The target is a DUF2283 domain-containing protein from the FCB group.

Target sequence: MKVTYDQQTDTLSVILRNDVAVVDSDEEKQGVVLDYGEDGHLVSIEVLEASSWVTDATHVDFERTGQ

Starting minibinder sequence: SEEEERLLREKIKTVLAVGLENIRKGDEIHARANFYQLVRLMKNYSEKEIKEIYKEVIKEEGLKEEDFPSPEEFAKEMSEEIKKLKEKEALNQ

Predicted starting complex, target first:
């Protein structure tokens, strides 16, 4: 899983499947773009104007929980 | 205000330039994000104004028009998405 933040456009991207081509996209919810592969499953999630919603777009804290 | 309009235009040109570079390097994921961001930024732009600013950015960045979607195709697609955005906003009011 790859997370990118583009400071020029203020766009946060969470790339779930980095070896699958995107063939379709939509923005059903304002500010969130969903990208889909040919199989109809999600490839990436993109958050527009990310600094408005994300406390620190330059830091990711990954934690396994449960168990 | 005139300052707000100037700042908006500058932001549009920045996102356009980033989007064109992403297209050129085959970064489809980020290019799509840039496109949807532009839909919101250009919400009040006419198709003619969209075509003009697209051409302007291509020229300013030293790019070749033939390497990208035509100004007419881009402006048509952007206008279609702006229309969809406005329709969704009307339904949610």
């Amino acid at each position: 899983m790859k997370v990118t933040y583009d400071q020029q456009t203020d766009t946060l991207s969470v790339i779930l499947r980095n070896d699958v081509a995107v063939v379709d996209s939509d923005e059903e919810k304002q500010g969130v773009v969903l990208d889909y592969g040919e199989d109809g499953h999600l490839v990436s999630i993109e958050v527009l104007e990310a600094s408005s919603w994300v406390t620190d777009a330059t830091h990711v804290d990954f934690e396994r929980t449960g168990q | 205000s005139e300052e707000e309009e100037r700042l908006l235009r500058e932001k549009i040109k920045t996102v356009l330039a980033v989007g064109l570079e992403n297209i050129r390097k085959g970064d489809e994921i980020h290019a799509r994000a840039n496109f949807y961001q532009l839909v919101r930024l250009m919400k009040n732009y006419s198709e003619k104004e969209i075509k003009e600013i697209y051409k302007e950015v291509i020229k300013e960045e030293g790019l070749k028009e033939e390497d990208f979607p035509s100004p007419e195709e881009f402006a048509k697609e952007m206008s279609e998405e702006i229309k969809k955005l406005k329709e969704k906003e009307a339904l949610n009011q």

All structures and binding outcomes here are computed predictions, and none comes from a measurement.

The first candidate is T14D+Y36L. Binder T14, in helix 1, grazes target Q8, while Y36, in helix 2, lies against target S25, E27 and V33 and hydrogen-bonds to the S25 backbone. The pair yields a binder predicted to grip the target far less firmly than the starting design, which remains the working design. No reliable pose emerges. Leucine may cover too little of the surface under the ring, though the new charge at position 14 could also contribute.

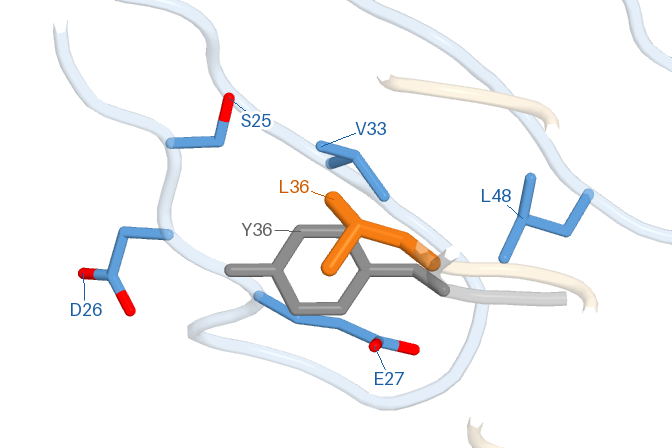
Y36L beside target S25, E27 and V33, with the old side chain gray, the new one orange and target residues blue. In every panel, a dashed line is a polar contact in that particular model; the text goes by what most predictions agree on, which may be fewer bonds.

Y36F+R40N changes the same tyrosine along with binder R40, one turn further along helix 2, which forms a salt bridge with target E27 and touches Q30. Set against the working design, this variant is a stronger predicted binder, and both replacements are carried forward. F36 rests on target S25, D26, E27 and V33, and N40 hydrogen-bonds to Q30. The tyrosine hydroxyl and the salt bridge thus appear dispensable, although the gain cannot be assigned to either replacement alone.

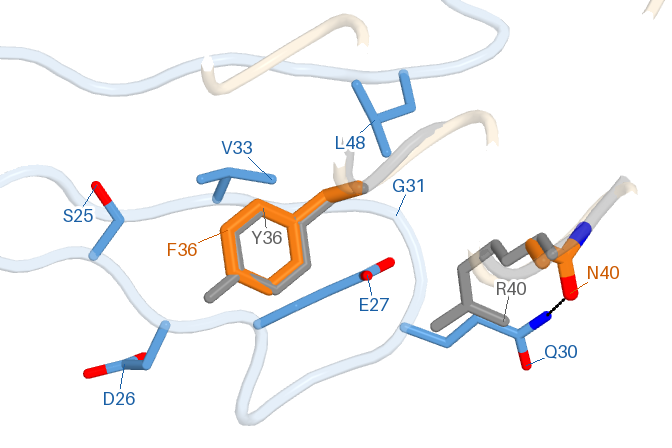
Y36F+R40N near target S25, D26, E27, Q30 and V33.

H30Q replaces a helix 2 histidine that both packs against and hydrogen-bonds to target T4. The binder is now expected to bind less readily, and H30 stays. The glutamine bonds to target S13 instead, and binder V15 loses its contact with target T9. A flexible amide apparently cannot match a ring that supplies packing and a polar bond together.

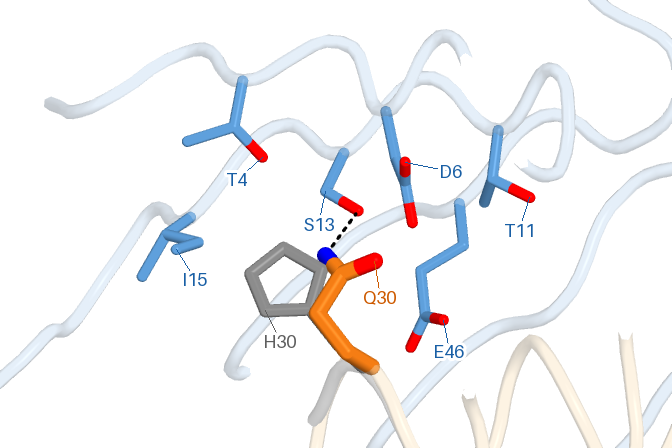
H30Q with target T4 and S13.

A33I enlarges a helix 2 alanine that sits against target E46 and hydrogen-bonds to it through the backbone. In the model, the replacement strongly disfavors complex formation, and it is dropped. The binder has no dependable placement on the target. A branched side chain probably does not fit where the helix comes this close to the target strand.

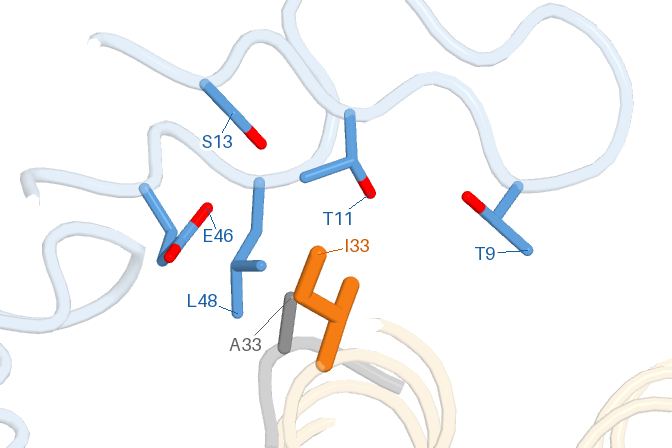
A33I near target E46 and L48.

R32Q+F36S alters two helix 2 residues: R32 touches target V22 and hydrogen-bonds to S25, and F36 covers target S25 through E27 as well as V33. After these replacements, the binder is predicted to hold on much more loosely than the working design, which is kept. The complex is too uncertain to assign contacts. Serine gives up a broad aromatic surface, a plausible cause, but the shorter side chain at position 32 may share responsibility.

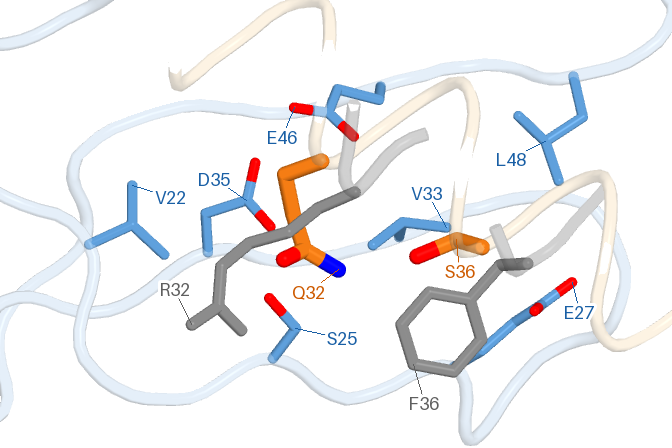
R32Q+F36S near target V22, S25, E27 and V33.

In V15I+I29A, the helix 1 valine being replaced contacts target T9, and the helix 2 isoleucine packs against target I15, V22 and S44. The computed result is a worse binder, and neither replacement is kept. Binder I15 still meets T9, but A29 only skims the isoleucine's former partners and target D35 and E46. Binder E28 and R32 gain packing against target V22 and S25, respectively, which seems too little to offset an underfilled, partly hydrophobic patch.

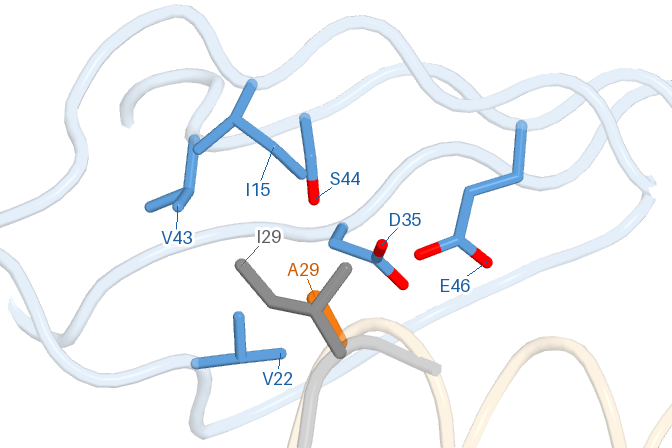
I29A with target I15, V22, D35, S44 and E46.

K11W+V15T falls entirely in helix 1, where K11 forms a salt bridge with target E49 and V15 rests on target T9. It yields a binder with a far weaker predicted grip, so the working design stands. No credible pose is found. Tryptophan removes the charge pairing and adds bulk, while threonine makes a nonpolar contact more polar, and either could be harmful.

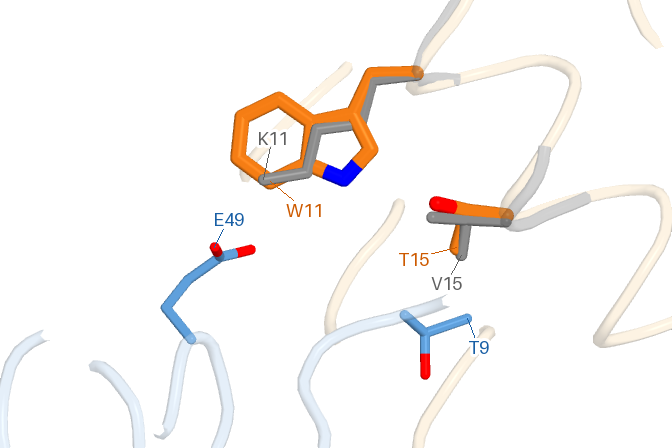
K11W+V15T, laid onto the earlier design's pose, beside target T9 and E49.

R32K+N34S replaces the arginine that reaches target V22 and S25, together with a helix 2 asparagine that just brushes target T9. Relative to the working design, this variant is a weaker binder in the model and is discarded. K32 touches S25 but loses the hydrogen bond and the V22 contact, and S34 has no consistent partner. Positive charge alone may be insufficient at position 32, where arginine offers a flat group with several hydrogen-bond donors.

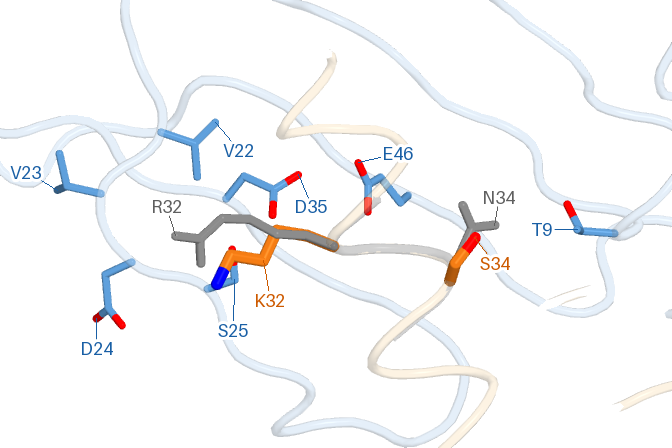
R32K+N34S near target T9, V22 and S25.

T14Q+I29N changes the threonine at the margin of target Q8 and the isoleucine seated on target I15, V22 and S44. The binder is now predicted to bind less readily, and both original residues stay. Q14 hydrogen-bonds to the Q8 backbone, and N29 bonds to S44 while still touching I15. However, its V22 contact disappears, as do the K11 salt bridge and the A33 backbone bond. The new polar bonds seem a poor exchange for nonpolar packing and charge pairing.

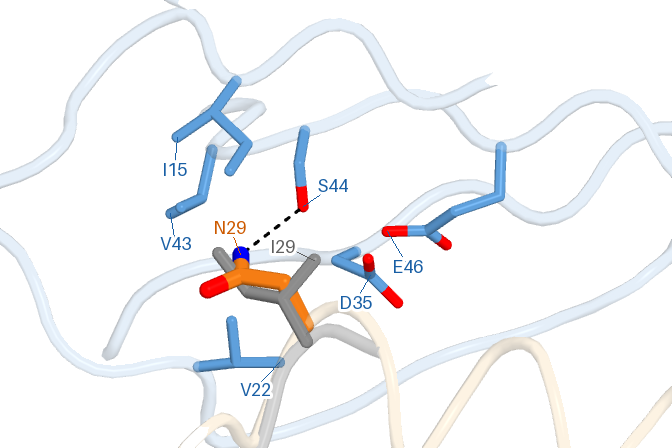
I29N with target I15, V22 and S44.

E28W+Q37G involves two helix 2 positions. Binder E28 lightly touches target V22, whereas Q37 hydrogen-bonds to target E49 and the T9 backbone and leans on L48. The pair likely disfavors complex formation, according to the prediction, and is not adopted. W28 finds no stable contact, and G37 keeps only a faint one with L48. Losing the glutamine's bonds is a reasonable explanation, and glycine may also weaken the helix.

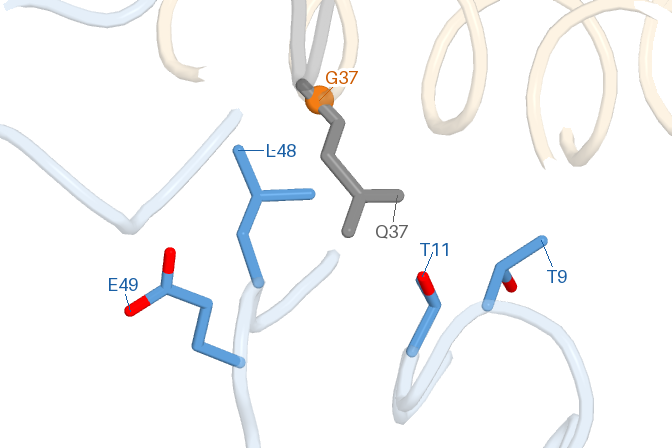
Q37G with target T9, L48 and E49.

I29M+K88Y replaces the isoleucine on target I15, V22 and S44 and a helix 4 lysine that hydrogen-bonds to the backbone of target E27. With both in place, the modelled binder holds on far more loosely than the working design, which is retained. M29 touches the same three residues, and Y88 trades the hydrogen bond for a glancing contact with target E28. These modest changes do not explain so large a decline.

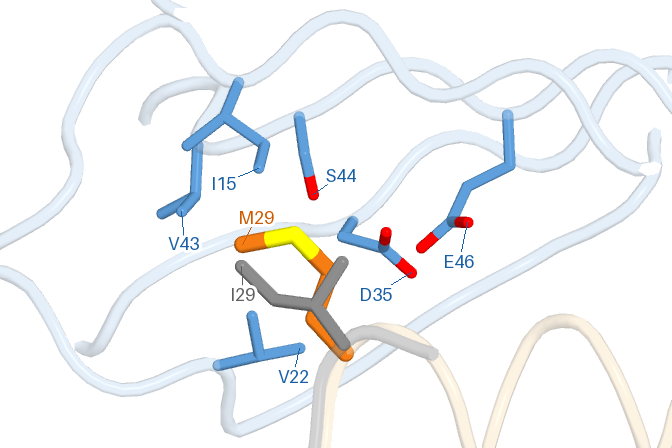
I29M with target I15, V22 and S44.

H30N+N34Q changes the histidine on target T4 and the asparagine at the edge of target T9. The prediction is a worse binder, and the pair is set aside. Q34 packs against and hydrogen-bonds to T9, but N30 shifts to target S13, and the V15 contact with T9 and the A33 backbone bond are lost. The shift echoes H30Q, again suggesting that S13 is a poor substitute for T4.

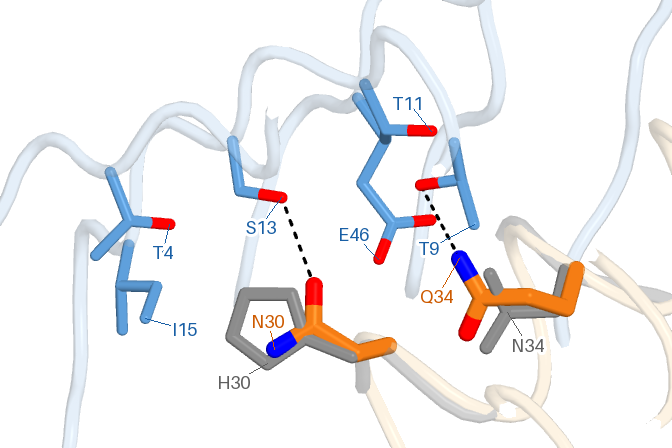
H30N+N34Q near target T4, T9 and S13.

G19A+A31L alters one position in helix 1 and one in helix 2, neither in sustained contact with the target. It yields a binder predicted to grip more firmly, and both replacements join the working design. Neither new residue engages the target, and the A33 and K88 hydrogen bonds drop out, so the contacts do not account for the gain. Alanine favors helices more than glycine does, and leucine may improve internal packing, which could steady the binding face.

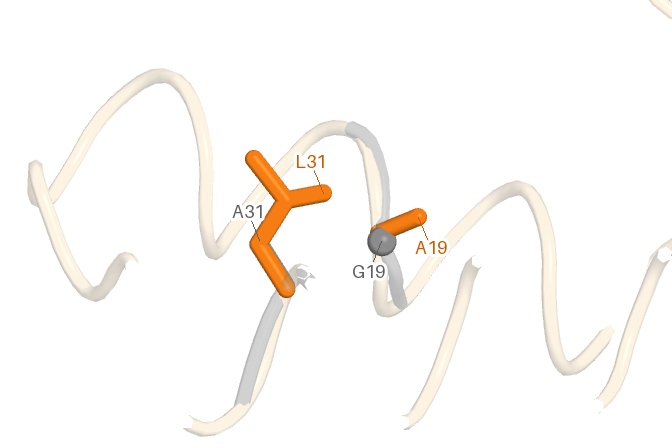
G19A+A31L, with no target residue close enough to be drawn.

I29M+Q37R changes the isoleucine on target I15, V22 and S44 and the glutamine linking target T9, L48 and E49. Set against the working design, the variant is a much weaker predicted binder and is rejected. Its pose cannot be established. Arginine could in principle pair with E49 but may be too long here. Both candidates carrying M29 fare very poorly, which casts suspicion on methionine without isolating it.

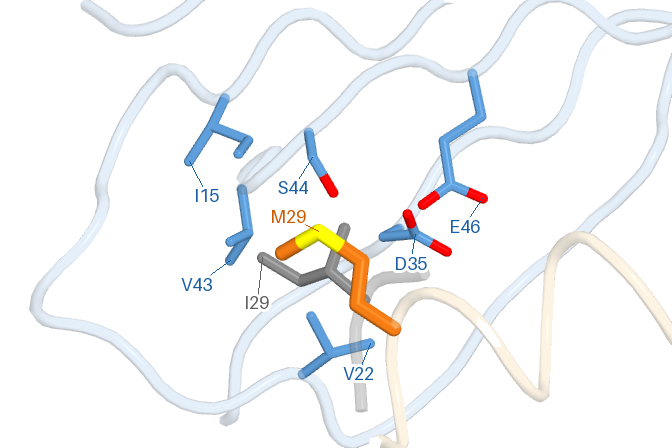
I29M shown with target I15, V22, S44 and E46.

H30N alone replaces the ring that packs against and bonds to target T4. The binder is now computed to bind less readily, so histidine remains. N30 again hydrogen-bonds to target S13. Since both amides make this switch and each is unfavorable on its own, the histidine's fit against T4 probably matters more than simply having a polar partner.

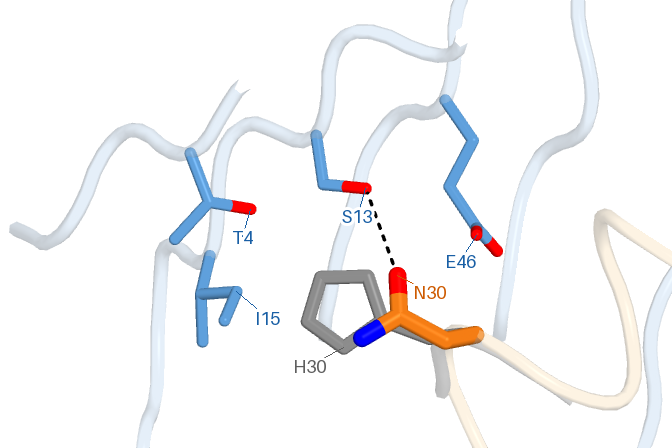
H30N with target T4 and S13.

E28L+Q37N changes the glutamate that skirts target V22 and shortens the glutamine that reaches target T9, L48 and E49. In the model, this disfavors complex formation, and the working design is unchanged. L28 makes no lasting contact. N37 keeps L48 but bonds to target T11 in place of T9 and E49. Binder N34 gains packing on T9, while the K11 salt bridge and the packing of H30 on T4 are lost. Asparagine may be too short to span the glutamine's partners.

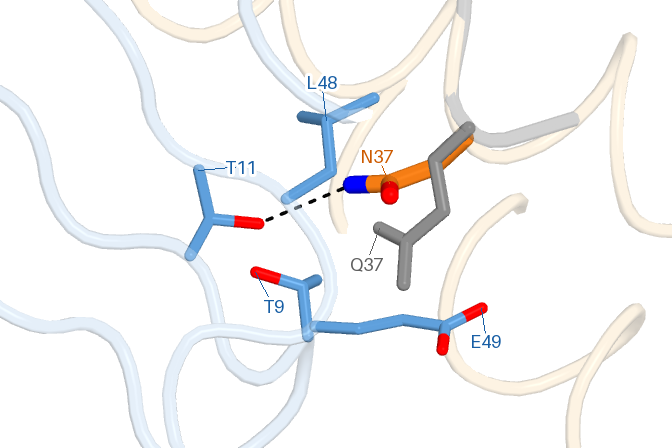
Q37N with target T9, T11, L48 and E49.

H30N+A33H replaces the histidine on target T4 and the alanine against target E46. After this change, the binder is expected to hold on much more loosely than the working design, and neither replacement is retained. No trustworthy pose results. H30N alone causes a milder decline, so the extra damage probably comes from crowding at position 33, in line with A33I.

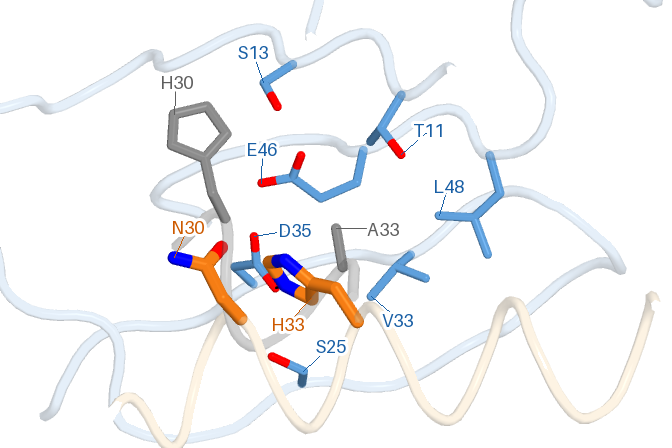
H30N+A33H near target S13, E46 and L48.

M78I replaces a helix 4 methionine that has no regular contact with the target. The predicted outcome is a better binder, and the replacement is carried forward. I78 does not engage the target either, so its contacts offer no explanation. The less flexible isoleucine may firm up the binder's own fold.

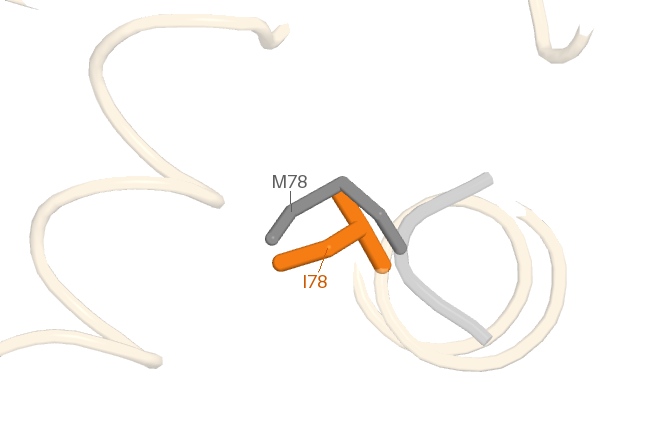
M78I, with no target residue near enough to be shown.

The best design overall carries G19A+A31L+Y36F+R40N+M78I. It is predicted to bind far better than the starting design, with a confidently modelled interface in which N40 hydrogen-bonds to target E27 and K88 again reaches the E27 backbone.

Final sequence: SEEEERLLREKIKTVLAVALENIRKGDEIHLRANFFQLVNLMKNYSEKEIKEIYKEVIKEEGLKEEDFPSPEEFAKEISEEIKKLKEKEALNQ

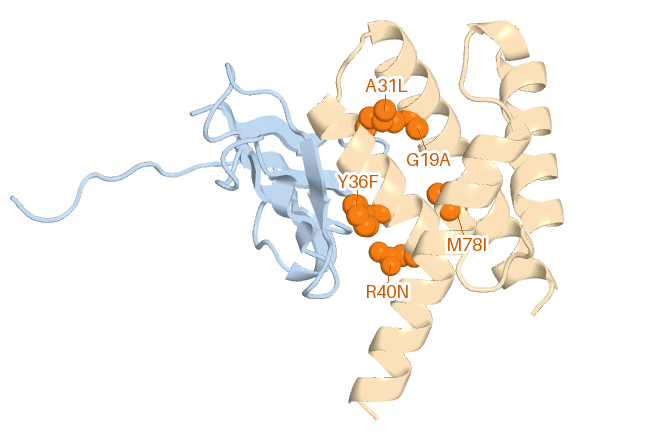
The whole final complex, with the target pale blue, the binder pale orange and side chains that differ from the start as orange spheres.

The predictions favor a binder whose helix 2 carries most of the interface. The clearest preferences, supported by single replacements, are histidine at position 30 against target T4 and a small alanine at 33 against E46. Paired replacements suggest isoleucine at 29 on target I15, V22 and S44, arginine at 32 on V22 and S25, an aromatic ring at 36 over S25 through E27 and V33, and glutamine at 37 between T9 and E49. A neutral asparagine suffices at 40. Helix 1 supports this face, with K11 paired to target E49 and T14, V15 and V18 resting on Q8 and T9.

The same predictions argue against bulk at 33 and amides at 30 and, less directly, against smaller, polar or more flexible residues at 29, removing the ring at 36 and changing the side-chain length at 37. Away from the target, they favor A19 together with L31, and I78, possibly because these stabilize the helices that present the interface.